Recognition of a Type-1A Pilin by a Nanobody: Substitutions at the Interface

The surface that this nanobody covers on the type-1A pilin of Hafnia joins three kinds of chemistry: acidic residues on strands, a hydrophobic and aromatic patch, and loops rich in polar side chains. Pilins of this type are the protein subunits of fimbriae, the hair-like fibers on bacterial surfaces. No design described here has been made or tested in a laboratory; structures and binding effects alike are computed.

Target, type-1A pilin (possibly one domain of it): MSLNKSVLCLALSLAAFSQCSMAKDGTINFTGSIVESPCVVSRDTQYQDVNLGEVQSSTFVQAKDTSAFKDFNIDLEECNTTTLKNANVTFRGTSDDIDTDLLAVGGEAGAAKGVGIEITDQSGAIVSMNKASSDMSLVNGQNILYFKARYKATKVPVVSGHANAQADFQIAYK

Binder, starting nanobody: QVQLVESGGGLVQPGRSLRLSCAASGYTYSIGLMAWYRQAPGKQRELVASIFSDGRTKYADSVKGRFTISRDNGKNTVYLQMNSLKPEDTAVYYCNVFNLKYWGQGTQVTVSS

This is the structural model for those sequences.
Amino acid sequence: MSLNKSVLCLALSLAAFSQCSMAKDGTINFTGSIVESPCVVSRDTQYQDVNLGEVQSSTFVQAKDTSAFKDFNIDLEECNTTTLKNANVTFRGTSDDIDTDLLAVGGEAGAAKGVGIEITDQSGAIVSMNKASSDMSLVNGQNILYFKARYKATKVPVVSGHANAQADFQIAYK
Amino acid sequence: QVQLVESGGGLVQPGRSLRLSCAASGYTYSIGLMAWYRQAPGKQRELVASIFSDGRTKYADSVKGRFTISRDNGKNTVYLQMNSLKPEDTAVYYCNVFNLKYWGQGTQVTVSS
């Protein structure tokens, strides 16, 4: 293999075809995707933390007792409602073992026991884990999908501890 | 049934102000989100401003800095203060207290010389 290199680089190896290359000063990677969706979920609500606060265990005297609601929302932007005019949301996650409508909390050492997280729509209707919410009407442009969450006792006495959970959400347009 | 009664619209000259009100009734739960929408002739309805029960607000870009949404939780009433009105703000304005298909008659706002 000659090192002369100017013109003879054509046929001999993968490294040989590379010999026509030059040192580069840097690389810029462009990434992204082209998708079809009636709306874009805002970044601020695509990944969010909802703080349900510190709740005294004495709040839960019997099963189905609840903490105060905290609200949260999913913002939709750039909605095009020419064809699809409604949305619903499914919150996906581990259901509570006693009340499968609730999002399970805990699972780690020191976690609270006897509570789950209840999600509702604005009317207070339960949005069960892993099931679609009621339909919400959309307008062109910006939309707000509004929800509420709270702790709900499944078994008393509630054992105090960290009461954290995680859910993904999926939006269906119709 | 839920009832929404909008008021405060009218004909005004550019640069003037109007204050819209909307009272909501006929429901059995507290209202977390209240919003103003508008629909110009030949256009689709759009979100103008929203306010949560905790006072957080959001505005359409076309009205930021000119419009202010506020609410009275004790009366379940939402207000829209519209300053520096432009001809482009001409529309029927609707309130909505949750994402329902029911809309009131709205209140007409006309901005022209």

Residues are numbered sequentially along each chain, not by an antibody scheme. In the starting model, CDR1 of the binder places Y29 against the target's S123, and L33 against I144 and Y146, with a hydrogen bond from the L33 backbone to Q122. In CDR2, F52 lies on N73 and Y146, R56 forms a salt bridge with D71, and K58 forms one with D75. D54 sits close to D71, an unfavorable pairing of like charges. In CDR3, the V97 backbone bonds to Q122, F98 covers Q122, and N99 meets M136. The framework adds Y37 on V139, Q44 on N140, and L47 on Q142 and I144. This nanobody is the first parent sequence; each design below is compared with the parent of its moment.

1. Under G32L/L33V/F98S, the interface with the target is predicted to become much weaker. In the parent sequence, G32 only grazes the target's Q122 and Y146, L33 covers I144 and Y146, and F98 covers Q122. The model finds no reliable placement for the three new side chains. F98S replaces a large aromatic side chain with a small polar one, which probably costs contact, but the three effects cannot be separated. The parent is unchanged.

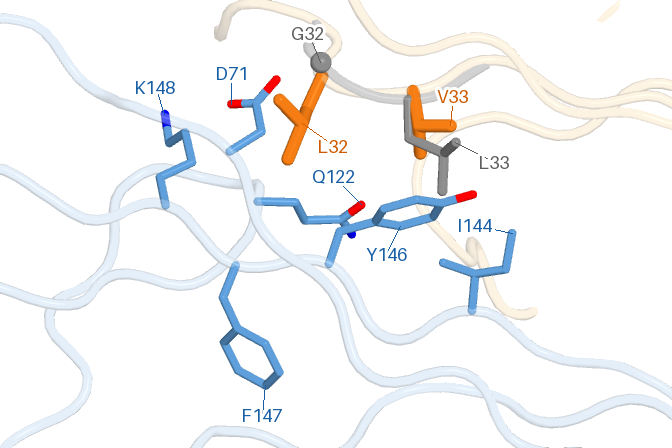
G32L and L33V in close-up, with the old side chains gray, the new ones orange, and the target's Q122, I144, Y146 and neighboring residues blue. Only one of the repeated predictions is pictured each time, with dashes for its possible hydrogen bonds; a bond that most other predictions lack is treated as absent in the text.

2. Taken alone, the S50F variant may well bind the target less tightly than the parent sequence, according to the prediction. S50, in CDR2, makes only marginal contact with the target's I144. Phenylalanine is a chemically reasonable neighbor for isoleucine, yet the model cannot place it with confidence. The likely difficulty is size: a bulky ring must fit where a small serine stood. The parent sequence keeps S50.

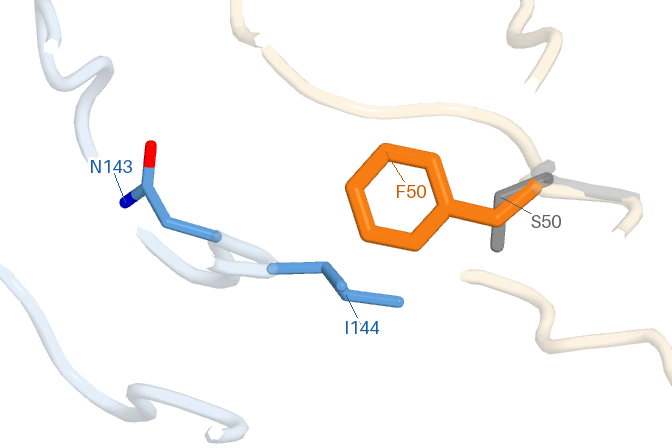
S50F in close-up beside the target's N143 and I144.

3. Our model suggests that G32L/D54N/F98L strongly hinders recognition of the target. G32 lies at the edge of Q122 and Y146, D54 faces the like charge of the target's D71, and F98 rests on Q122. None of the replacements settles into a dependable position. D54N removes a negative charge beside D71, which should help by itself, so any such relief is presumably outweighed by the changes at G32 and F98. The parent sequence stands.

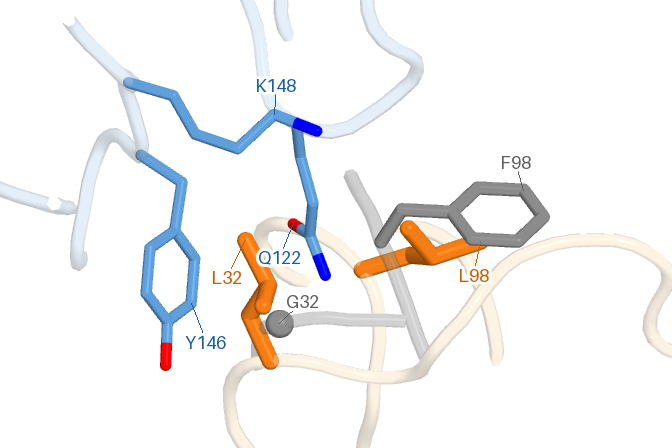
G32L and F98L in close-up, with the target's Q122, Y146 and K148.

4. As for L100I on this binder, it is predicted to bind the target just like the parent sequence. L100, in CDR3, has a slight contact with the target's S137, and I100 has no lasting one. Nearby, the backbone hydrogen bond to Q122 passes from V97 to F98, while the F98 side chain leaves Q122 for I144. Leucine and isoleucine are alike in size and hydrophobicity, which probably explains the small effect. L100I is not carried forward.

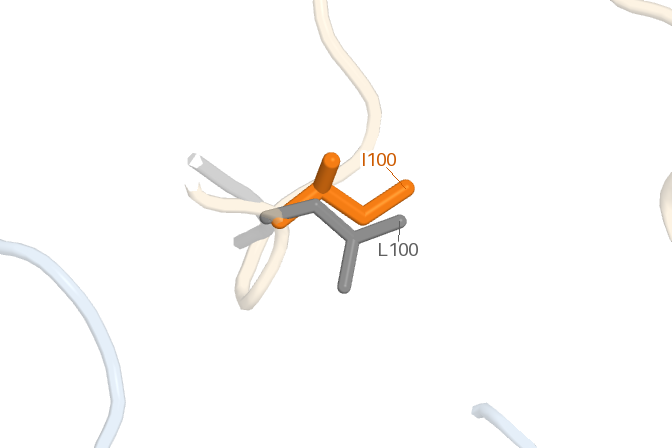
L100I in close-up, with no target residue near enough to be drawn.

5. Under F52D, the interface with the target is predicted to become much weaker. F52, in CDR2, lies against the target's N73 and Y146 in the parent sequence; D52 has no trustworthy placement. The substitution gives up an aromatic side chain and adds a negative charge to a region where the target already presents D71 and D75. Lost hydrophobic contact and charge repulsion are both plausible causes. F52 remains in the parent.

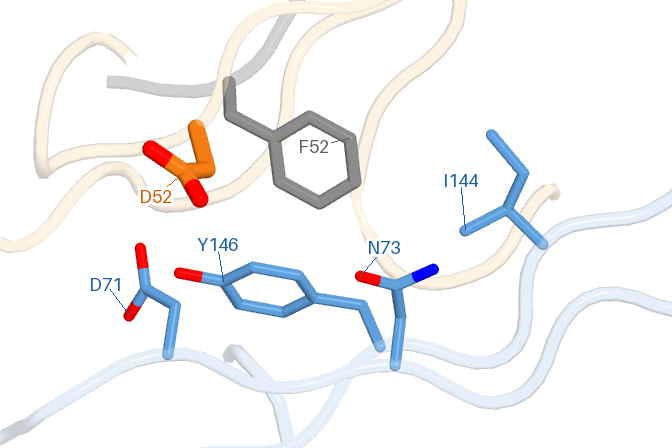
F52D in close-up, with the target's D71, N73, I144 and Y146.

6. Taken together, the G32Y/L33V/K101L substitutions may well bind the target far less tightly than the parent sequence, by the model's estimate. G32 grazes Q122 and Y146, L33 covers I144 and Y146 while its backbone bonds to Q122, and K101 only just reaches S137. All three replacements are left without a secure position. Crowding by the large tyrosine is a reasonable suspicion, though no single substitution is isolated here. The parent sequence is retained.

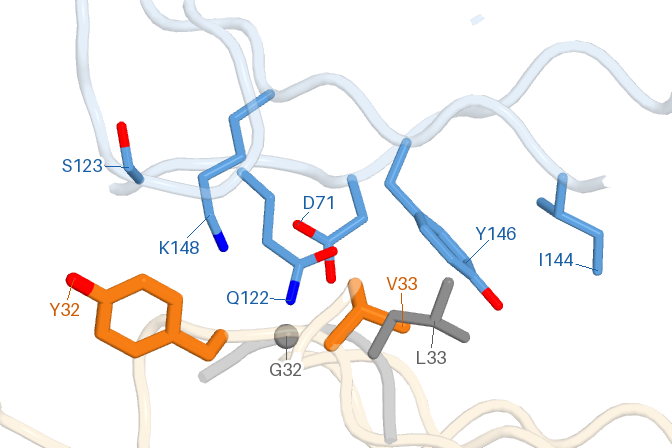
L33V and G32Y in close-up, with the target's Q122, I144, Y146 and nearby residues.

7. Our model suggests that L33G enhances recognition of the target. L33 had covered I144 and Y146 and bonded to Q122 through its backbone; G33 keeps only light contact with Q122 and Y146. In exchange, the binder's F98 now lies on both I144 and Y146, although the V97 backbone loses its bond to Q122. The likely reason is space: without the leucine side chain, the larger aromatic ring can reach the hydrophobic patch. L33G is carried forward, and G33 now belongs to the parent sequence.

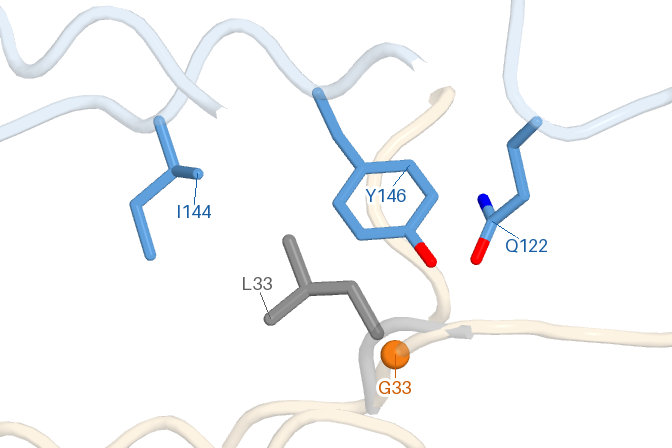
L33G in close-up, with the target's Q122, I144 and Y146.

8. As for S50F on this binder, now in the G33 background, it is predicted to bind the target much more loosely than the parent sequence. S50 again has only a marginal contact with I144, and F50 again lacks a credible placement. The room opened at position 33 evidently does not accommodate this ring. Competition with aromatic neighbors such as F52 is possible, but the contacts do not establish it. S50 stays.

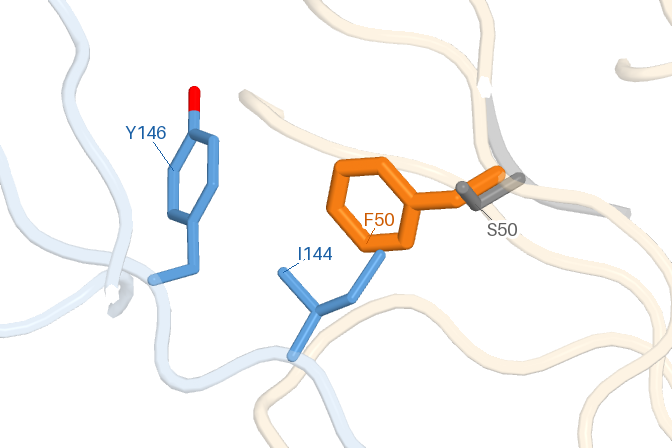
S50F in close-up in the G33 background, with the target's I144 and Y146.

9. Under Y29F/S50I, the interface with the target is predicted to become much weaker. In the parent sequence Y29 lies on the target's Q122 and S123, while S50 scarcely meets I144. Neither F29 nor I50 is placed with confidence. Y29F removes only a hydroxyl group, whereas S50I puts a bulkier, hydrophobic side chain in place of a small polar one. Either may contribute, and the pair does not show which matters more. The parent sequence is unchanged.

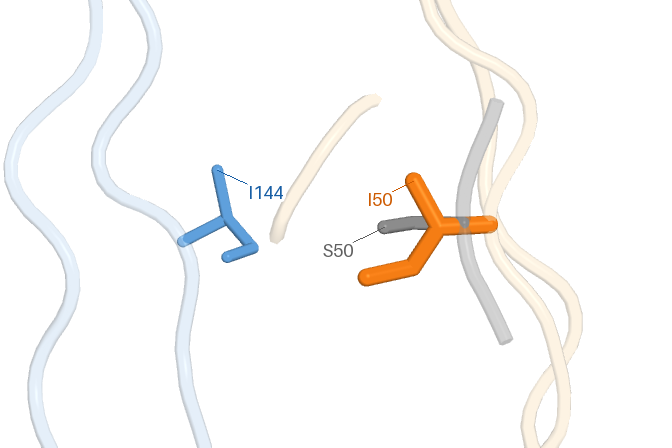
S50I in close-up beside the target's I144.

10. Taken alone, the F98V variant may well bind the target less tightly than the parent sequence, according to the prediction. F98 lies on I144 and Y146 in the G33 background; V98 keeps its contact with Y146 but loses I144. Valine is still hydrophobic, but it is smaller and has no aromatic ring, so it probably covers less of the patch. F98 remains in the parent sequence.

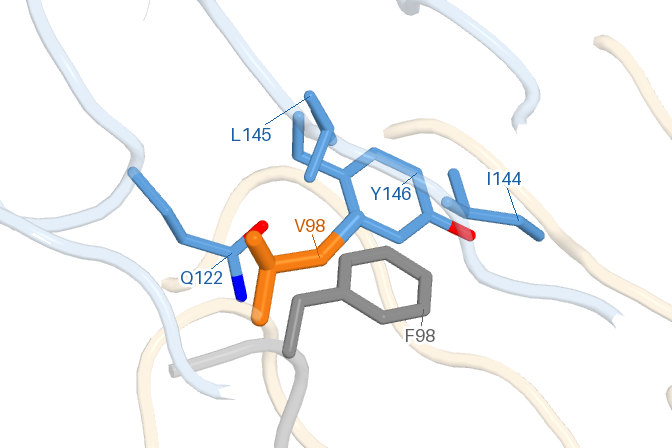
F98V in close-up, with the target's Q122, I144, L145 and Y146.

11. Our model suggests that S30D/K101D enhances recognition of the target. The visible changes are small. Position 30, in CDR1, lightly touches the target's Q122 both before and after, and position 101, in CDR3, goes from no stable contact to a faint one with S137. These contacts do not account for the gain, and the two substitutions were not separated. Both are carried forward, so the parent sequence now has D30, G33 and D101.

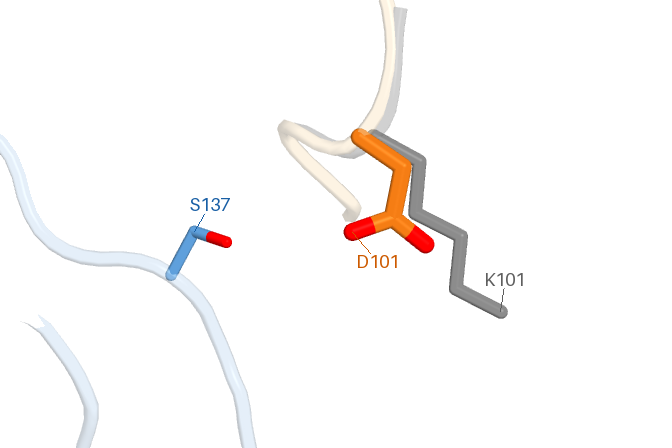
K101D in close-up beside the target's S137.

12. As for I31S/G32M/F52Y on this binder, the combination is predicted to bind the target much more loosely than the parent sequence. I31 has no stable contact, G32 lightly meets D71, Q122 and Y146, and F52 covers N73, I144 and Y146. The new side chains have no dependable placement. F52Y preserves the aromatic ring, so the larger methionine at position 32 is a plausible source of trouble, though not a proven one. The parent sequence stands.

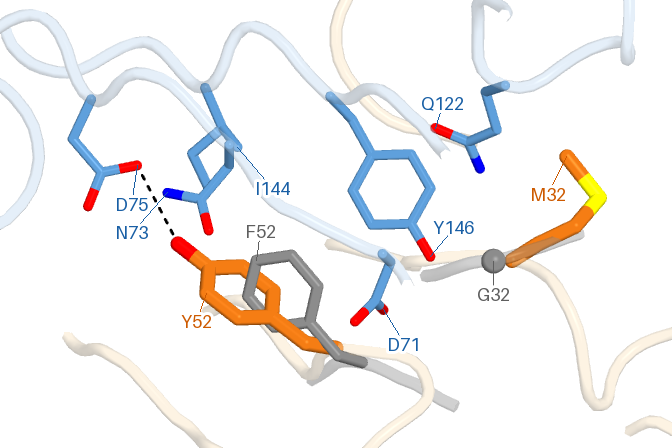
F52Y and G32M in close-up, with the target's D71, N73, Q122, I144, Y146 and a neighboring aspartate.

13. Under G32W/F52W, the interface with the target is predicted to become much weaker. G32 sits in light contact with D71, Q122 and Y146, and F52 lies across N73, I144 and Y146. Both tryptophans are left without a convincing position. Aromatic character suits the hydrophobic patch, so excess bulk is the likelier problem, but the model does not say at which of the two positions. Neither substitution is kept.

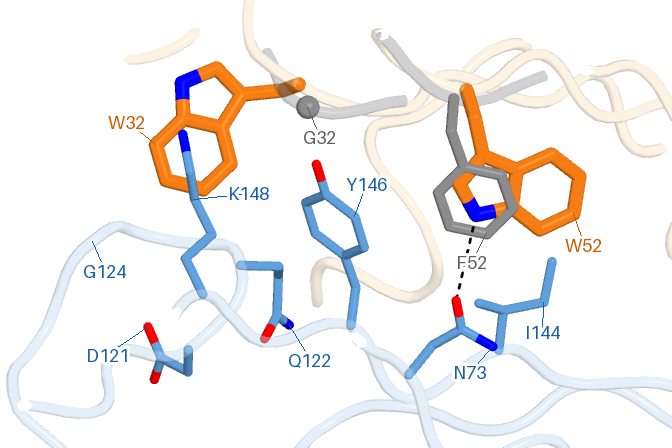
F52W and G32W in close-up, with the target's N73, Q122, I144, Y146 and surrounding residues.

14. Taken together, the Y29D/D54G substitutions may well bind the target far less tightly than the parent sequence, by the model's estimate. Y29 lies on Q122 and S123, and D29 keeps no lasting contact. Position 54 has no stable contact before or after. The F98 backbone gains a hydrogen bond to Q122, which evidently does not compensate. Loss of the aromatic surface of Y29 is the likeliest cause, although D54G cannot be excluded. The parent sequence is retained.

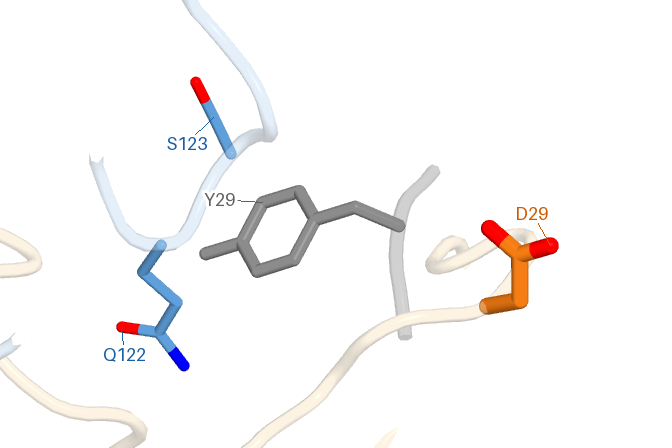
Y29D in close-up, with the target's Q122 and S123.

15. Our model suggests that G33L/R56K strongly hinders recognition of the target. L33 regains its cover of I144 and Y146 and its backbone bond to Q122, which G33 lacks in the parent sequence. At the same time F52 loses I144, and K56 loses the hydrogen bond that R56 makes to N73. The returning leucine probably takes space that F52 had used, and the lost polar bond may add to the cost. G33 and R56 stay.

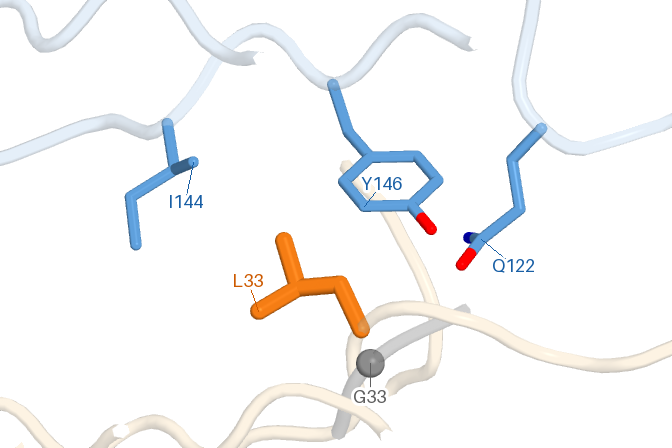
G33L in close-up, with the target's Q122, I144 and Y146.

16. As for Y29R/G32R/F98I on this binder, the combination is predicted to bind the target much more loosely than the parent sequence. Y29 covers Q122 and S123, G32 lightly meets D71, Q122 and Y146, and F98 covers I144 and Y146. No replacement is placed reliably. Two aromatic side chains disappear at once, which probably costs contact, but the share of each substitution is unknown. The parent sequence is unchanged.

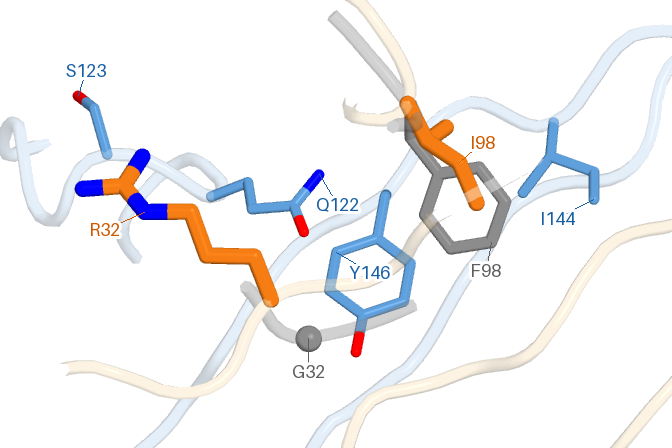
F98I and G32R in close-up, with the target's Q122, S123, I144 and Y146.

17. Under D30E/R56L/Y59W, the interface with the target is predicted to become much weaker. E30 lightly touches K148 as well as Q122, and W59 has the same faint contact with Q142 as Y59. The G33 backbone even gains a hydrogen bond to Q122. R56L, however, ends the hydrogen bond to N73, which a leucine side chain cannot replace. That loss is a likely contributor, not an isolated cause. The parent sequence stands.

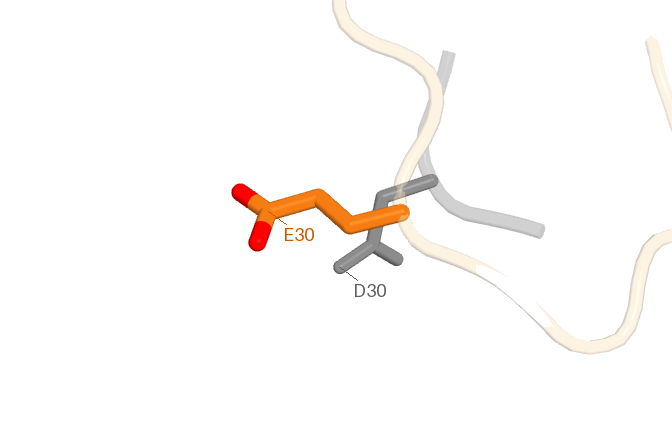
D30E in close-up, with no target residue near enough to be drawn.

18. Taken together, the S50F/F52N/F98V substitutions may well bind the target more tightly than the parent sequence, according to the prediction. F50 now covers N73, I144 and Y146, the same residues that F52 covered, while N52 contacts and hydrogen-bonds to D71. V98 rests on I144, and its backbone bonds to Q122. The backbones of G33 and S53 gain bonds to Q122 and D71, and K58 lies against D75. Some contacts are lost: Y29 with Q122, Q44's packing against N140, and L100 with S137. The simplest inference is that the aromatic role moves from position 52 to position 50, leaving a polar side chain near the acidic D71. All three substitutions are carried forward.

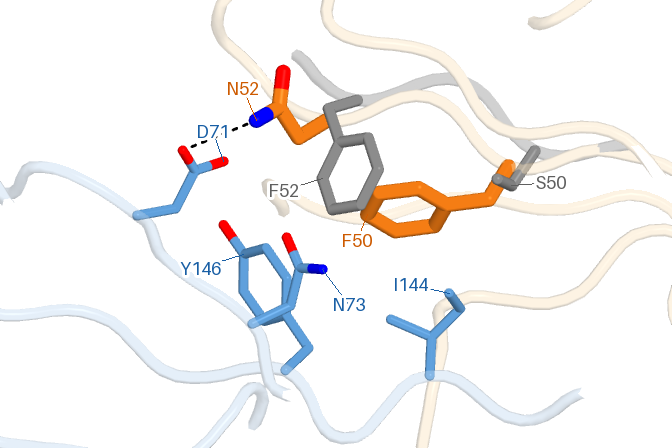
F52N and S50F in close-up, with the target's D71, N73, I144 and Y146.

The best design overall is this last one, which differs from the starting nanobody by S30D, L33G, S50F, F52N, F98V and K101D. It is predicted to bind far better than the start, and its modelled interface is confident.

Final nanobody: QVQLVESGGGLVQPGRSLRLSCAASGYTYDIGGMAWYRQAPGKQRELVAFINSDGRTKYADSVKGRFTISRDNGKNTVYLQMNSLKPEDTAVYYCNVVNLDYWGQGTQVTVSS

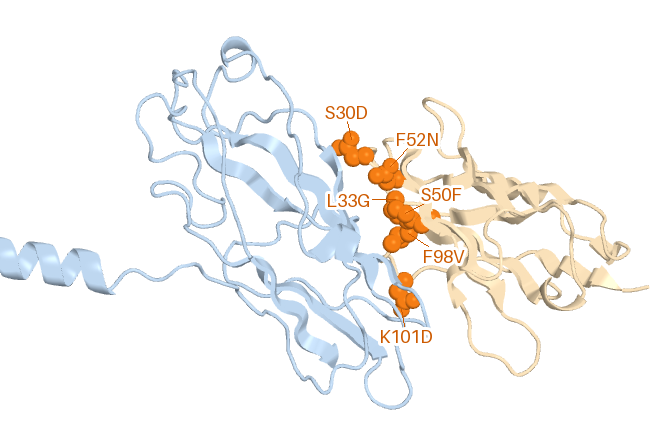
The whole final complex, with the target pale blue, the binder pale orange, and the side chains that differ from the start shown as orange spheres.

What this target wants from a binder can be read from the final model, as far as predictions allow. The hydrophobic patch at I144 and Y146 favors one well-placed aromatic side chain from CDR2. Phenylalanine at position 50 fills that role when position 52 is asparagine and position 98 is valine; S50F alone is predicted to weaken binding in both backgrounds tried. F98V alone is also unfavorable, so these three positions are best treated as a set.

The acidic side, D71, D75 and E77, favors polar or positively charged partners. N52 and S53 hydrogen-bond to D71, K58 forms salt bridges with D75 and E77, and R56 hydrogen-bonds to N73. Aspartate at position 52 is strongly disfavored. Both replacements of R56 accompany large losses, though always with other substitutions. D54 still sits near D71, and the designs that change it do not settle whether it should go.

Around Q122, the predictions favor small residues in CDR1 whose backbones can bond to the target. G32 and G33 do so in the final model. L33G is favorable alone, and every larger residue tried at position 32 appears in a much weaker design, never in isolation. Y29 is also best left alone, with the same reservation. In CDR3, N99 reaches M136 and the backbones of I144 and Y146, and L100 tolerates isoleucine in the starting background. Aspartates at positions 30 and 101 are favored as a pair, for reasons the contacts do not reveal. The chief things to avoid are added bulk at positions 32 and 33, negative charge at position 52, and an aromatic residue at position 50 without adjustments around it.